The starting design is a nanobody (VHH) modeled against arsenate reductase from Pseudomonadota.

Target sequence: MSQKVRVYHNPGCSKCRLTMEILDDKGVDTSVIEYLNTPPNHDELNEMLDLLGVEPREIMRKHEAPYRENGLDDPGLSREQLIQAMIEHPILMERPIIINGNKATIGRPPEKVLDIL

Starting design: QVQLQESGGGLVQAGGSLRLSCAASAAVSSFYYTGWYRQAPGKERAAAAAALRDGRERAADSVKGRFTISRDNAKNTVYLQMNSLKPEDTAVYYCAARIDSGDYVLYWGQGTQVTVSS

Modelled complex:
Amino acid sequence: MSQKVRVYHNPGCSKCRLTMEILDDKGVDTSVIEYLNTPPNHDELNEMLDLLGVEPREIMRKHEAPYRENGLDDPGLSREQLIQAMIEHPILMERPIIINGNKATIGRPPEKVLDIL
Amino acid sequence: QVQLQESGGGLVQAGGSLRLSCAASAAVSSFYYTGWYRQAPGKERAAAAAALRDGRERAADSVKGRFTISRDNAKNTVYLQMNSLKPEDTAVYYCAARIDSGDYVLYWGQGTQVTVSS
């Protein structure tokens, strides 16, 4: 039985497109989440961070304007505050993030997705 | 490739203690992230306790103050000390590690059963 692999995806990102090509070539059944339109909720981001084994700033695109505009470099901000910032400003999220059951990775380079299939 | 193997699980009375061990095939001092996860019957696997390379530690609210993560670099072993155990701590416990800052893939152990009787 194939399991759906969840892909947090931006169609304007070449790494996202290349990652999807790899998954398609392997016959993997995917669930594509266009996170800019449908941001993950707090529980989904917590799961994502835990499965990647990272803190929020490790998956934040720090060059995006909302990062500076909202002072997200402040070491006093909590994990929950940083999660909320990504929900409110999903452009901050690194992509693609791929989740297969209890395993997750970032497709940078896209071939990393093979490590979790 | 990193191999992780848990041990130390078993049956324990409520209020008791257990120490879980996670033997690693690579130097634990180099790990970017080390975590203990658990999966209770009918639930999804969730993080219980974690240690970051920079010395920060995190614990789920349900285990704060009761579970402590540690390591022995000479033995390449990570430990989870579990105190004041409750029946709701019954689960399969998994050790996981991230080896490289640029590699967002956790290596997982096979799990060890912990059963806490009332």

All structures and binding outcomes here are computed rather than measured. Residues are numbered sequentially along each chain, not by an antibody scheme.

The binder sits across a helix end and the following loop, around target Asp50 to Glu58. Binder Tyr33 in CDR1 rests on target Gly53, CDR2 faces target Glu55, and framework residues Tyr37 and Ala47 meet target Asp50. Binder Arg58 forms salt bridges with target Asp50 and Glu55, and binder Arg98 with target Glu58. CDR3 continues over target Leu51, Leu52 and Val54 to the strand carrying Ile106 and the helix carrying Lys112. Each variant is compared with the reference, meaning the best design so far.

The first variant modeled is Y104W, and it appears to enhance binding greatly. In CDR3, binder Tyr104 lies against target Val54 and Ile106. Tryptophan keeps both contacts, adds target Thr105 and makes a backbone hydrogen bond to it. The larger ring probably covers this mostly nonpolar patch more fully. Y104W is carried forward.

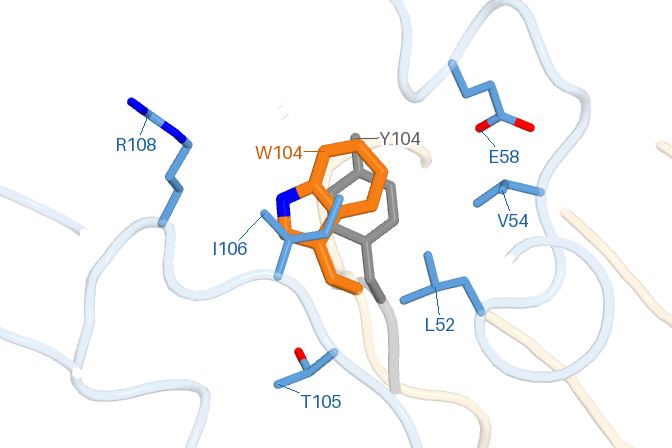
Y104W near target Val54, Thr105 and Ile106, with the old side chain gray, the new one orange and target residues blue. Dashes in these pictures mark polar contacts in a single prediction; some don't hold up in repeat predictions, and the text doesn't count them.

The D103E substitution sharply reduces predicted affinity. Binder Asp103 in CDR3 forms a salt bridge with target Lys112, whereas the glutamate variant has no reliable modeled placement. Since the charge is unchanged, the length or backbone preferences of aspartate may be what suit this loop.

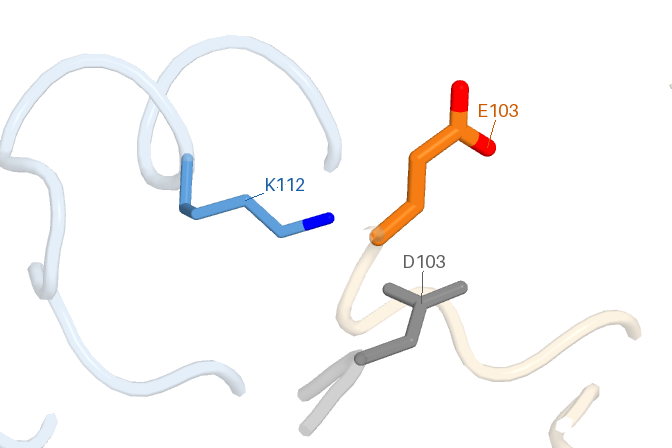
D103E placed on the reference pose, beside target Lys112.

The Y33H+D103S variant, set against the reference, is predicted to be a much weaker binder. It replaces the ring on target Gly53 with a smaller, more polar one and removes the charge that pairs with target Lys112. The resulting complex is too uncertain to read, and the loss cannot be assigned to either substitution.

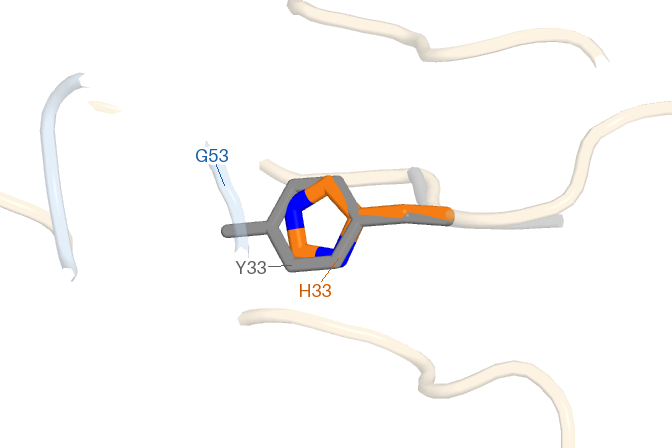
Y33H placed on the reference pose, beside target Gly53.

Should Y33L be made, recognition of the target is expected to deteriorate severely. With leucine in place of the tyrosine on target Gly53, no convincing binding arrangement emerges. Glycine leaves its backbone exposed, and a flat ring plausibly lies against that surface better than a branched side chain does.

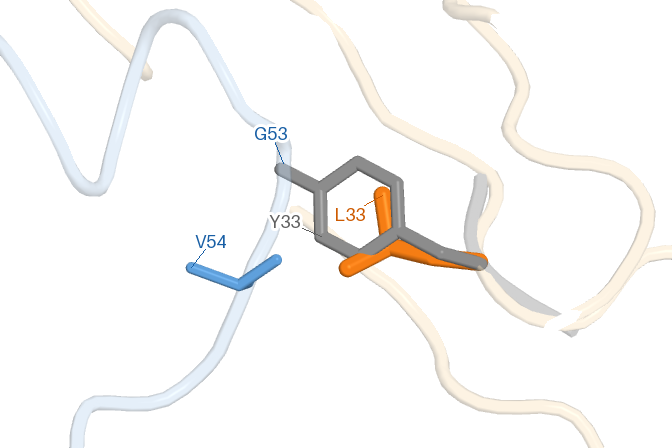
Y33L overlaid on the reference pose, with target Gly53 and Val54.

Taken on its own, L52Y appears to favor binding in the model. Binder Leu52 in CDR2 touches only target Glu55, while tyrosine reaches target Val54 as well. The broader packing seems to outweigh the lost contact between binder Leu106 and target Gly53, and the new approach of binder Asp54 to the similarly charged target Glu55. L52Y joins Y104W in the reference.

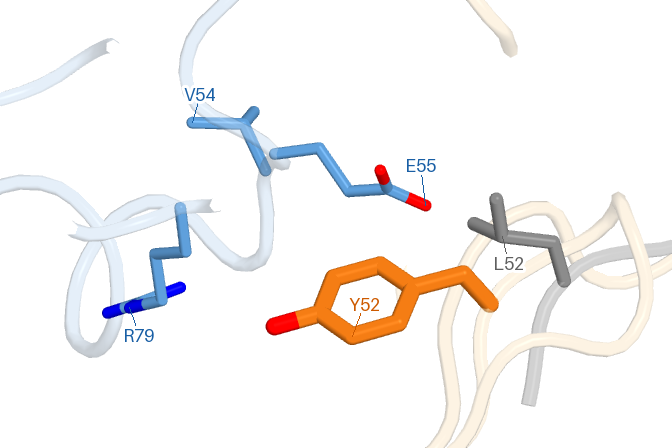
L52Y with target Val54, Glu55 and Arg79.

The bottom line on Y52N+D54K is poorer predicted binding. Binder Asn52 keeps target Glu55 but loses target Val54. Lysine at binder position 54 removes the like-charge pairing with Glu55, yet finds no lasting partner on the target. The lost ring is a likely cause, though the two effects are not separated.

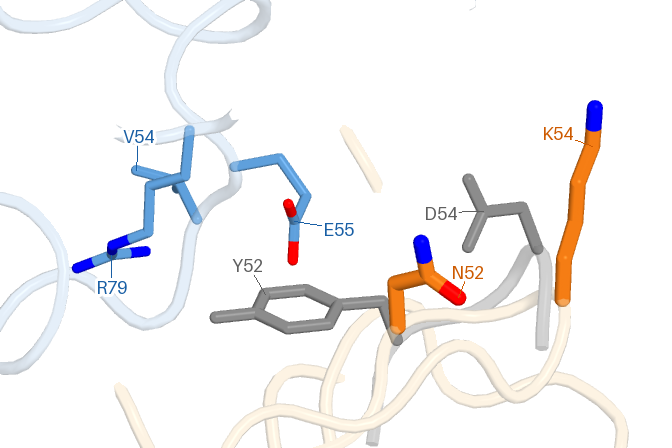
Y52N+D54K with target Val54, Glu55 and Arg79.

Modeled next is the reversion W104Y, which appears to impair binding. Tyrosine still lies against target Val54 and Ile106 and picks up target Leu52, but it gives up target Thr105. The preference for the larger ring thus holds with binder Tyr52 present.

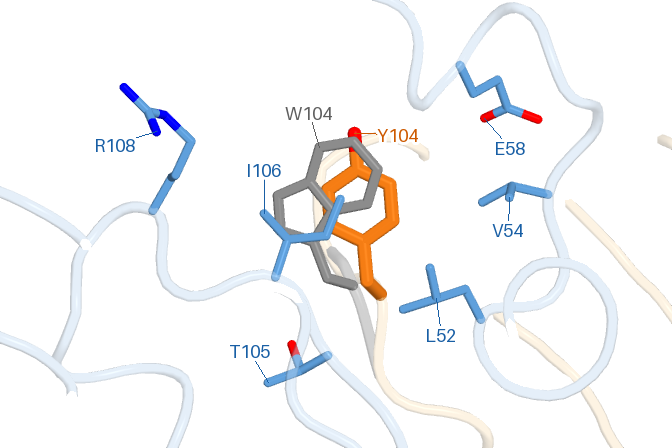
W104Y among target Leu52, Val54, Thr105 and Ile106.

The R58K+D103R pair greatly lowers computed affinity. In the reference, binder Arg58 in CDR2 bridges to target Asp50 and lies along target Arg79, while binder Asp103 pairs with target Lys112. The variant cannot be placed with confidence. Lysine lacks arginine's flat guanidinium group, and Arg103 would bring a positive charge toward Lys112, so either change could be responsible.

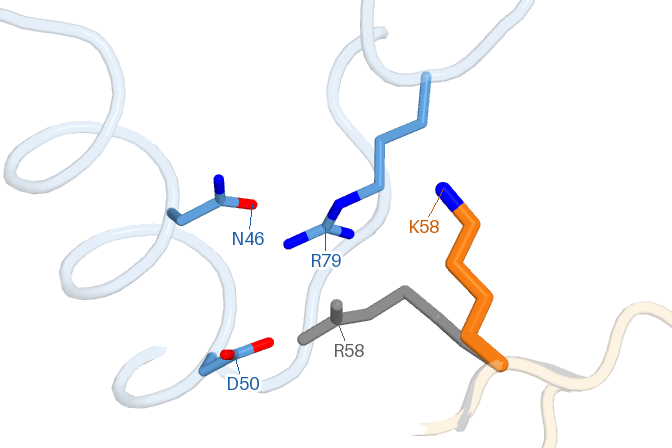
R58K placed on the reference pose, with target Asn46, Asp50 and Arg79.

Compared with the reference, Y52N+W104Y is a weaker binder in the prediction. Binder Asn52 only grazes target Glu55 and leaves target Val54, while binder Tyr104 holds target Val54 and Ile106 without Thr105. Packing thins at both sites, but W104Y is already unfavorable alone, so the share due to asparagine is unclear.

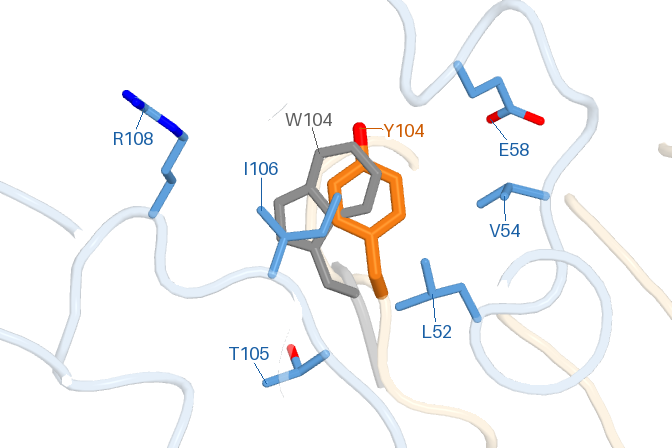
The W104Y substitution of this pair, with target Val54, Thr105 and Ile106.

If Y52F+R98K is made, predicted recognition continues about unaltered. Binder Phe52 covers target Val54 and Glu55 as tyrosine does, suggesting that the ring matters more than its hydroxyl. In CDR3, Lys98 loses the salt bridge to target Glu58 but hydrogen bonds to the backbone of target Leu52 as well as Gly53, and binder Tyr32 takes up Glu58. These changes may offset one another. The reference keeps Tyr52 and Arg98.

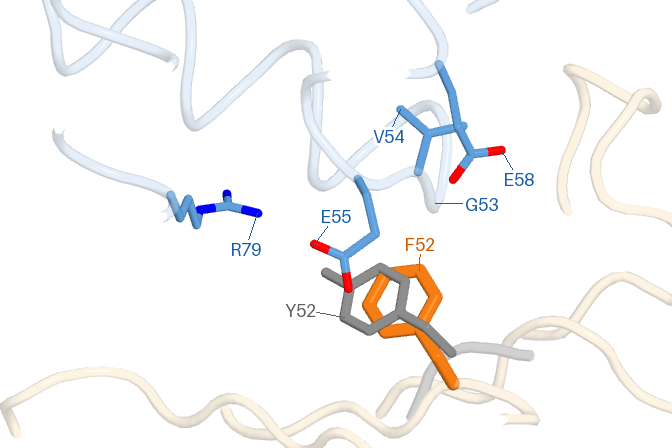
Y52F with target Gly53, Val54, Glu55 and Glu58.

By itself, Y52V appears to disfavor modeled binding. Valine touches target Glu55 but no longer target Val54, and a regained contact between binder Leu106 and target Gly53 does not make up the difference. Nonpolar character seems insufficient without the reach of a ring.

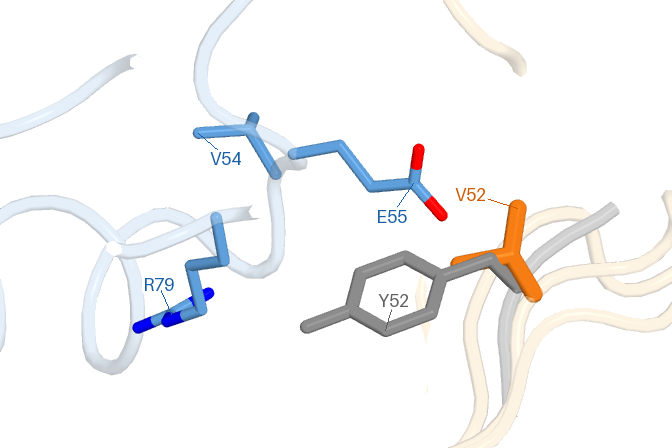
Y52V with target Val54, Glu55 and Arg79.

For R98W+D103Q, the prediction comes down to far poorer binding. Binder Arg98 holds the backbone of target Gly53 and the side chain of target Glu58, and binder Asp103 pairs with target Lys112. The variant removes both charges, adds a bulky ring and yields no trustworthy pose. Lost salt bridges or crowding could each account for this.

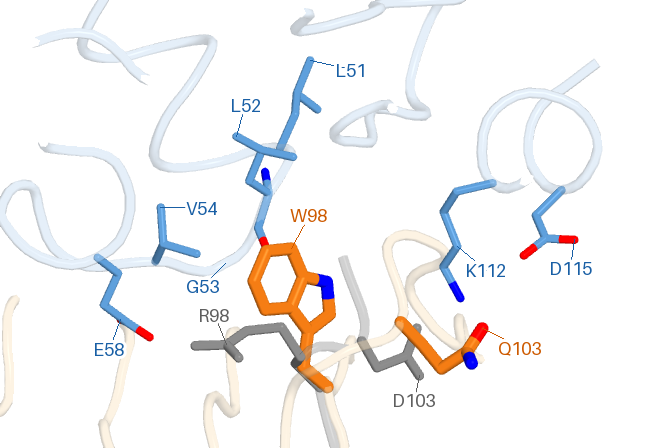
R98W+D103Q overlaid on the reference pose, with target Gly53, Glu58, Lys112 and Asp115.

When Y52H is modeled, it appears to impair binding. Histidine retains target Glu55 and loses target Val54, and the variant falls behind even though binder Asp54 no longer sits close to Glu55. A small, polar ring apparently cannot stand in for the six-membered one.

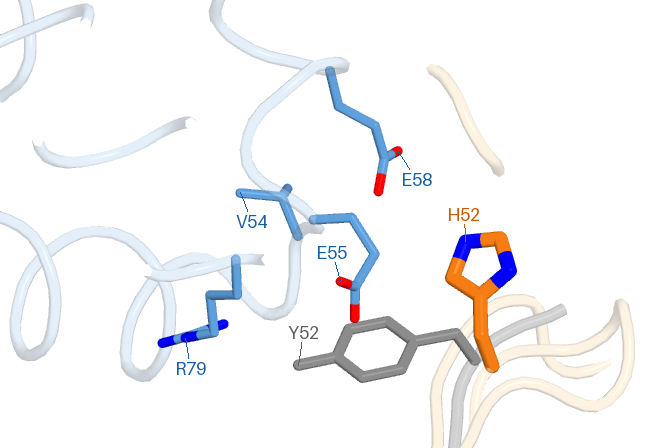
Y52H with target Val54, Glu55, Glu58 and Arg79.

The D54N+L106H substitutions cut predicted affinity steeply. Asparagine neutralizes the binder charge near target Glu55, while histidine replaces the CDR3 leucine that rests on target Leu51 and Leu52. The model settles on no dependable complex. A polar ring against those leucines is the more obvious suspect, but neither change is tested alone.

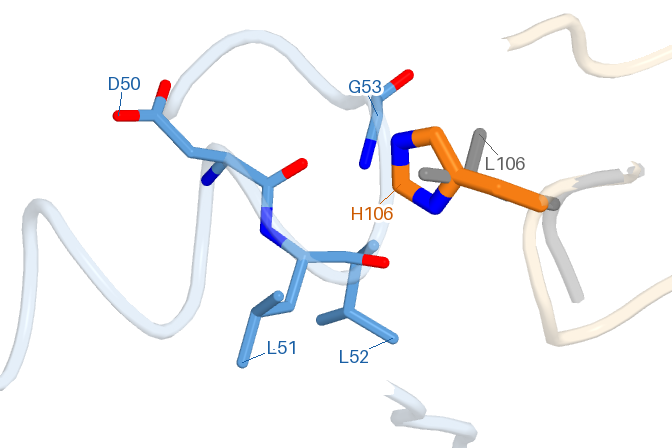
L106H placed on the reference pose, with target Asp50, Leu51, Leu52 and Gly53.

The D54S+V105L variant, set against the reference, is a stronger predicted binder. Binder Ser54 hydrogen bonds to target Glu55, where aspartate presented a like charge. Binder Val105 rests on target Ile116, whereas Leu105 only brushes that residue and target Asp115. Elsewhere, binder Trp104 gains target Leu52 and binder Asp103 comes close to target Asp115. Trading repulsion for a hydrogen bond is a plausible explanation, although no variant isolates it. Both substitutions enter the reference.

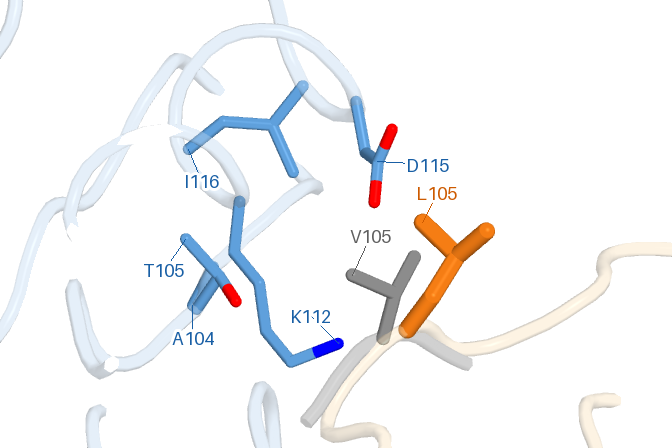
V105L with target Lys112, Asp115 and Ile116.

Should R58Q be made, modeled recognition deteriorates drastically. In the new reference, binder Arg58 hydrogen bonds to target Asn46, bridges to target Asp50 and lies against target Arg79 despite their shared charge. Glutamine, shorter and neutral, leaves the binder without a well-defined position. Together with the earlier lysine variant, this suggests a need for both the charge and the shape of arginine.

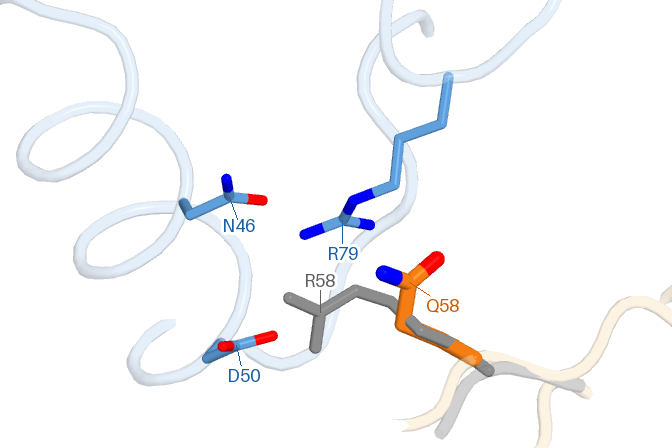
R58Q overlaid on the reference pose, with target Asn46, Asp50 and Arg79.

Taken alone, W104A appears to disfavor predicted binding strongly. Binder Trp104 now lies against target Leu52 and Ile106, a span that a methyl group is unlikely to cover, and no credible pose is found for alanine. The order of tryptophan, then tyrosine, then alanine fits a site that rewards broad nonpolar coverage.

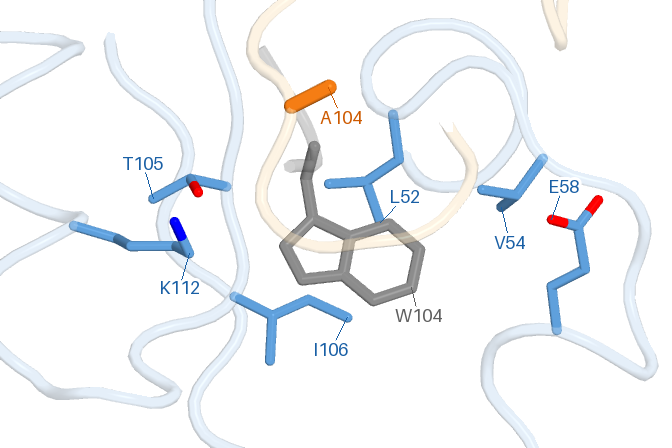
W104A placed on the reference pose, with target Leu52, Val54, Thr105 and Ile106.

The bottom line on Y33F+Y52D is much poorer computed binding. Binder Phe33 still rests on target Gly53. Binder Asp52 loses tyrosine's contact with target Val54 and the hydrogen bond it now makes to target Arg79, and it sets a negative charge beside target Glu55. Binder Ser54 and Arg56 also lose their hold on Glu55, and new CDR3 contacts with target Thr105 and Gly53 do not compensate. The contacts point toward Y52D without showing that Y33F is harmless.

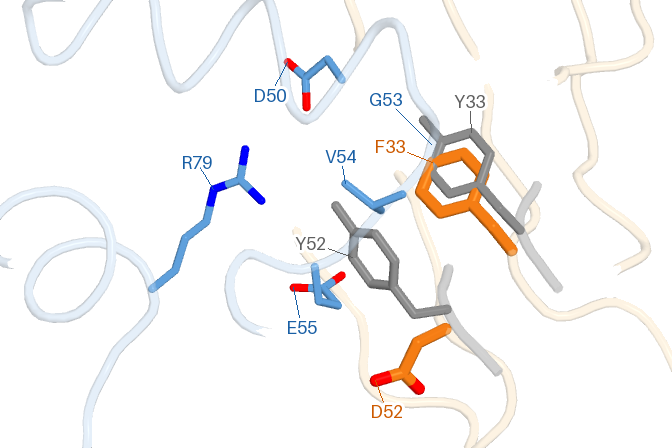
Y33F+Y52D with target Gly53, Val54, Glu55 and Arg79.

What is modeled in this case is the reversion Y52L, and it appears to impair binding greatly. Without the tyrosine that meets target Val54, Glu55 and Arg79, the binder's placement becomes uncertain. Leucine does support a pose in the starting design, so CDR2 may have come to depend more on the ring, but the contacts do not explain the size of the loss.

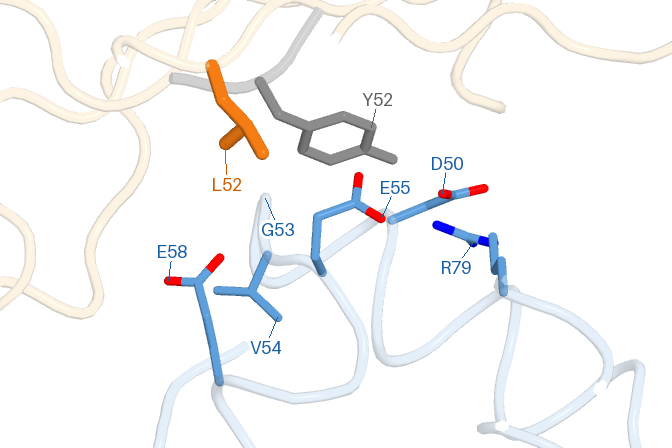
Y52L overlaid on the reference pose, with target Val54, Glu55 and Arg79.

The best design overall carries L52Y+D54S+Y104W+V105L. Its interface is modeled with confidence, and it is predicted to bind far better than the starting design.

Final sequence: QVQLQESGGGLVQAGGSLRLSCAASAAVSSFYYTGWYRQAPGKERAAAAAAYRSGRERAADSVKGRFTISRDNAKNTVYLQMNSLKPEDTAVYYCAARIDSGDWLLYWGQGTQVTVSS

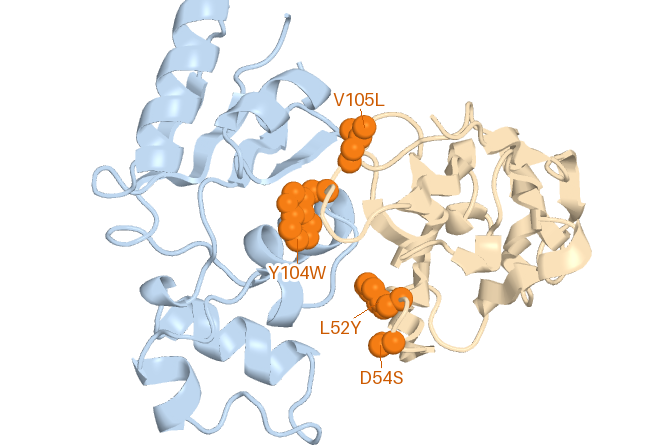
The final complex, with the target pale blue, the binder pale orange and side chains that differ from the start as orange spheres.

The predictions favor a binder that lays aromatic rings over the target's Leu52 to Val54 loop and the neighboring Ile106. Tryptophan is the best residue tried at binder position 104. Position 52 calls for a ring that reaches target Val54, with tyrosine supported directly and phenylalanine holding level only as tested alongside R98K. Binder Tyr33 is worth keeping over target Gly53, as is Leu106 against target Leu51, though the evidence for that leucine comes from a paired change.

Around these rings, the predictions favor positive charges and hydrogen bond donors facing the target's acids: binder Arg58 at Asp50, Ser54 and Arg56 at Glu55, and Arg98 at Glu58 and the Gly53 backbone. Of these, only Arg58 is tested alone. Binder Asp103 is also best retained, since every variant that changes it fares far worse, even though its salt bridge to target Lys112 is absent from the final model. The changes to avoid, on these predictions, are small, aliphatic or acidic side chains at binder position 52, a smaller residue at 104, leucine at 33, glutamine at 58 and even the conservative move to glutamate at 103.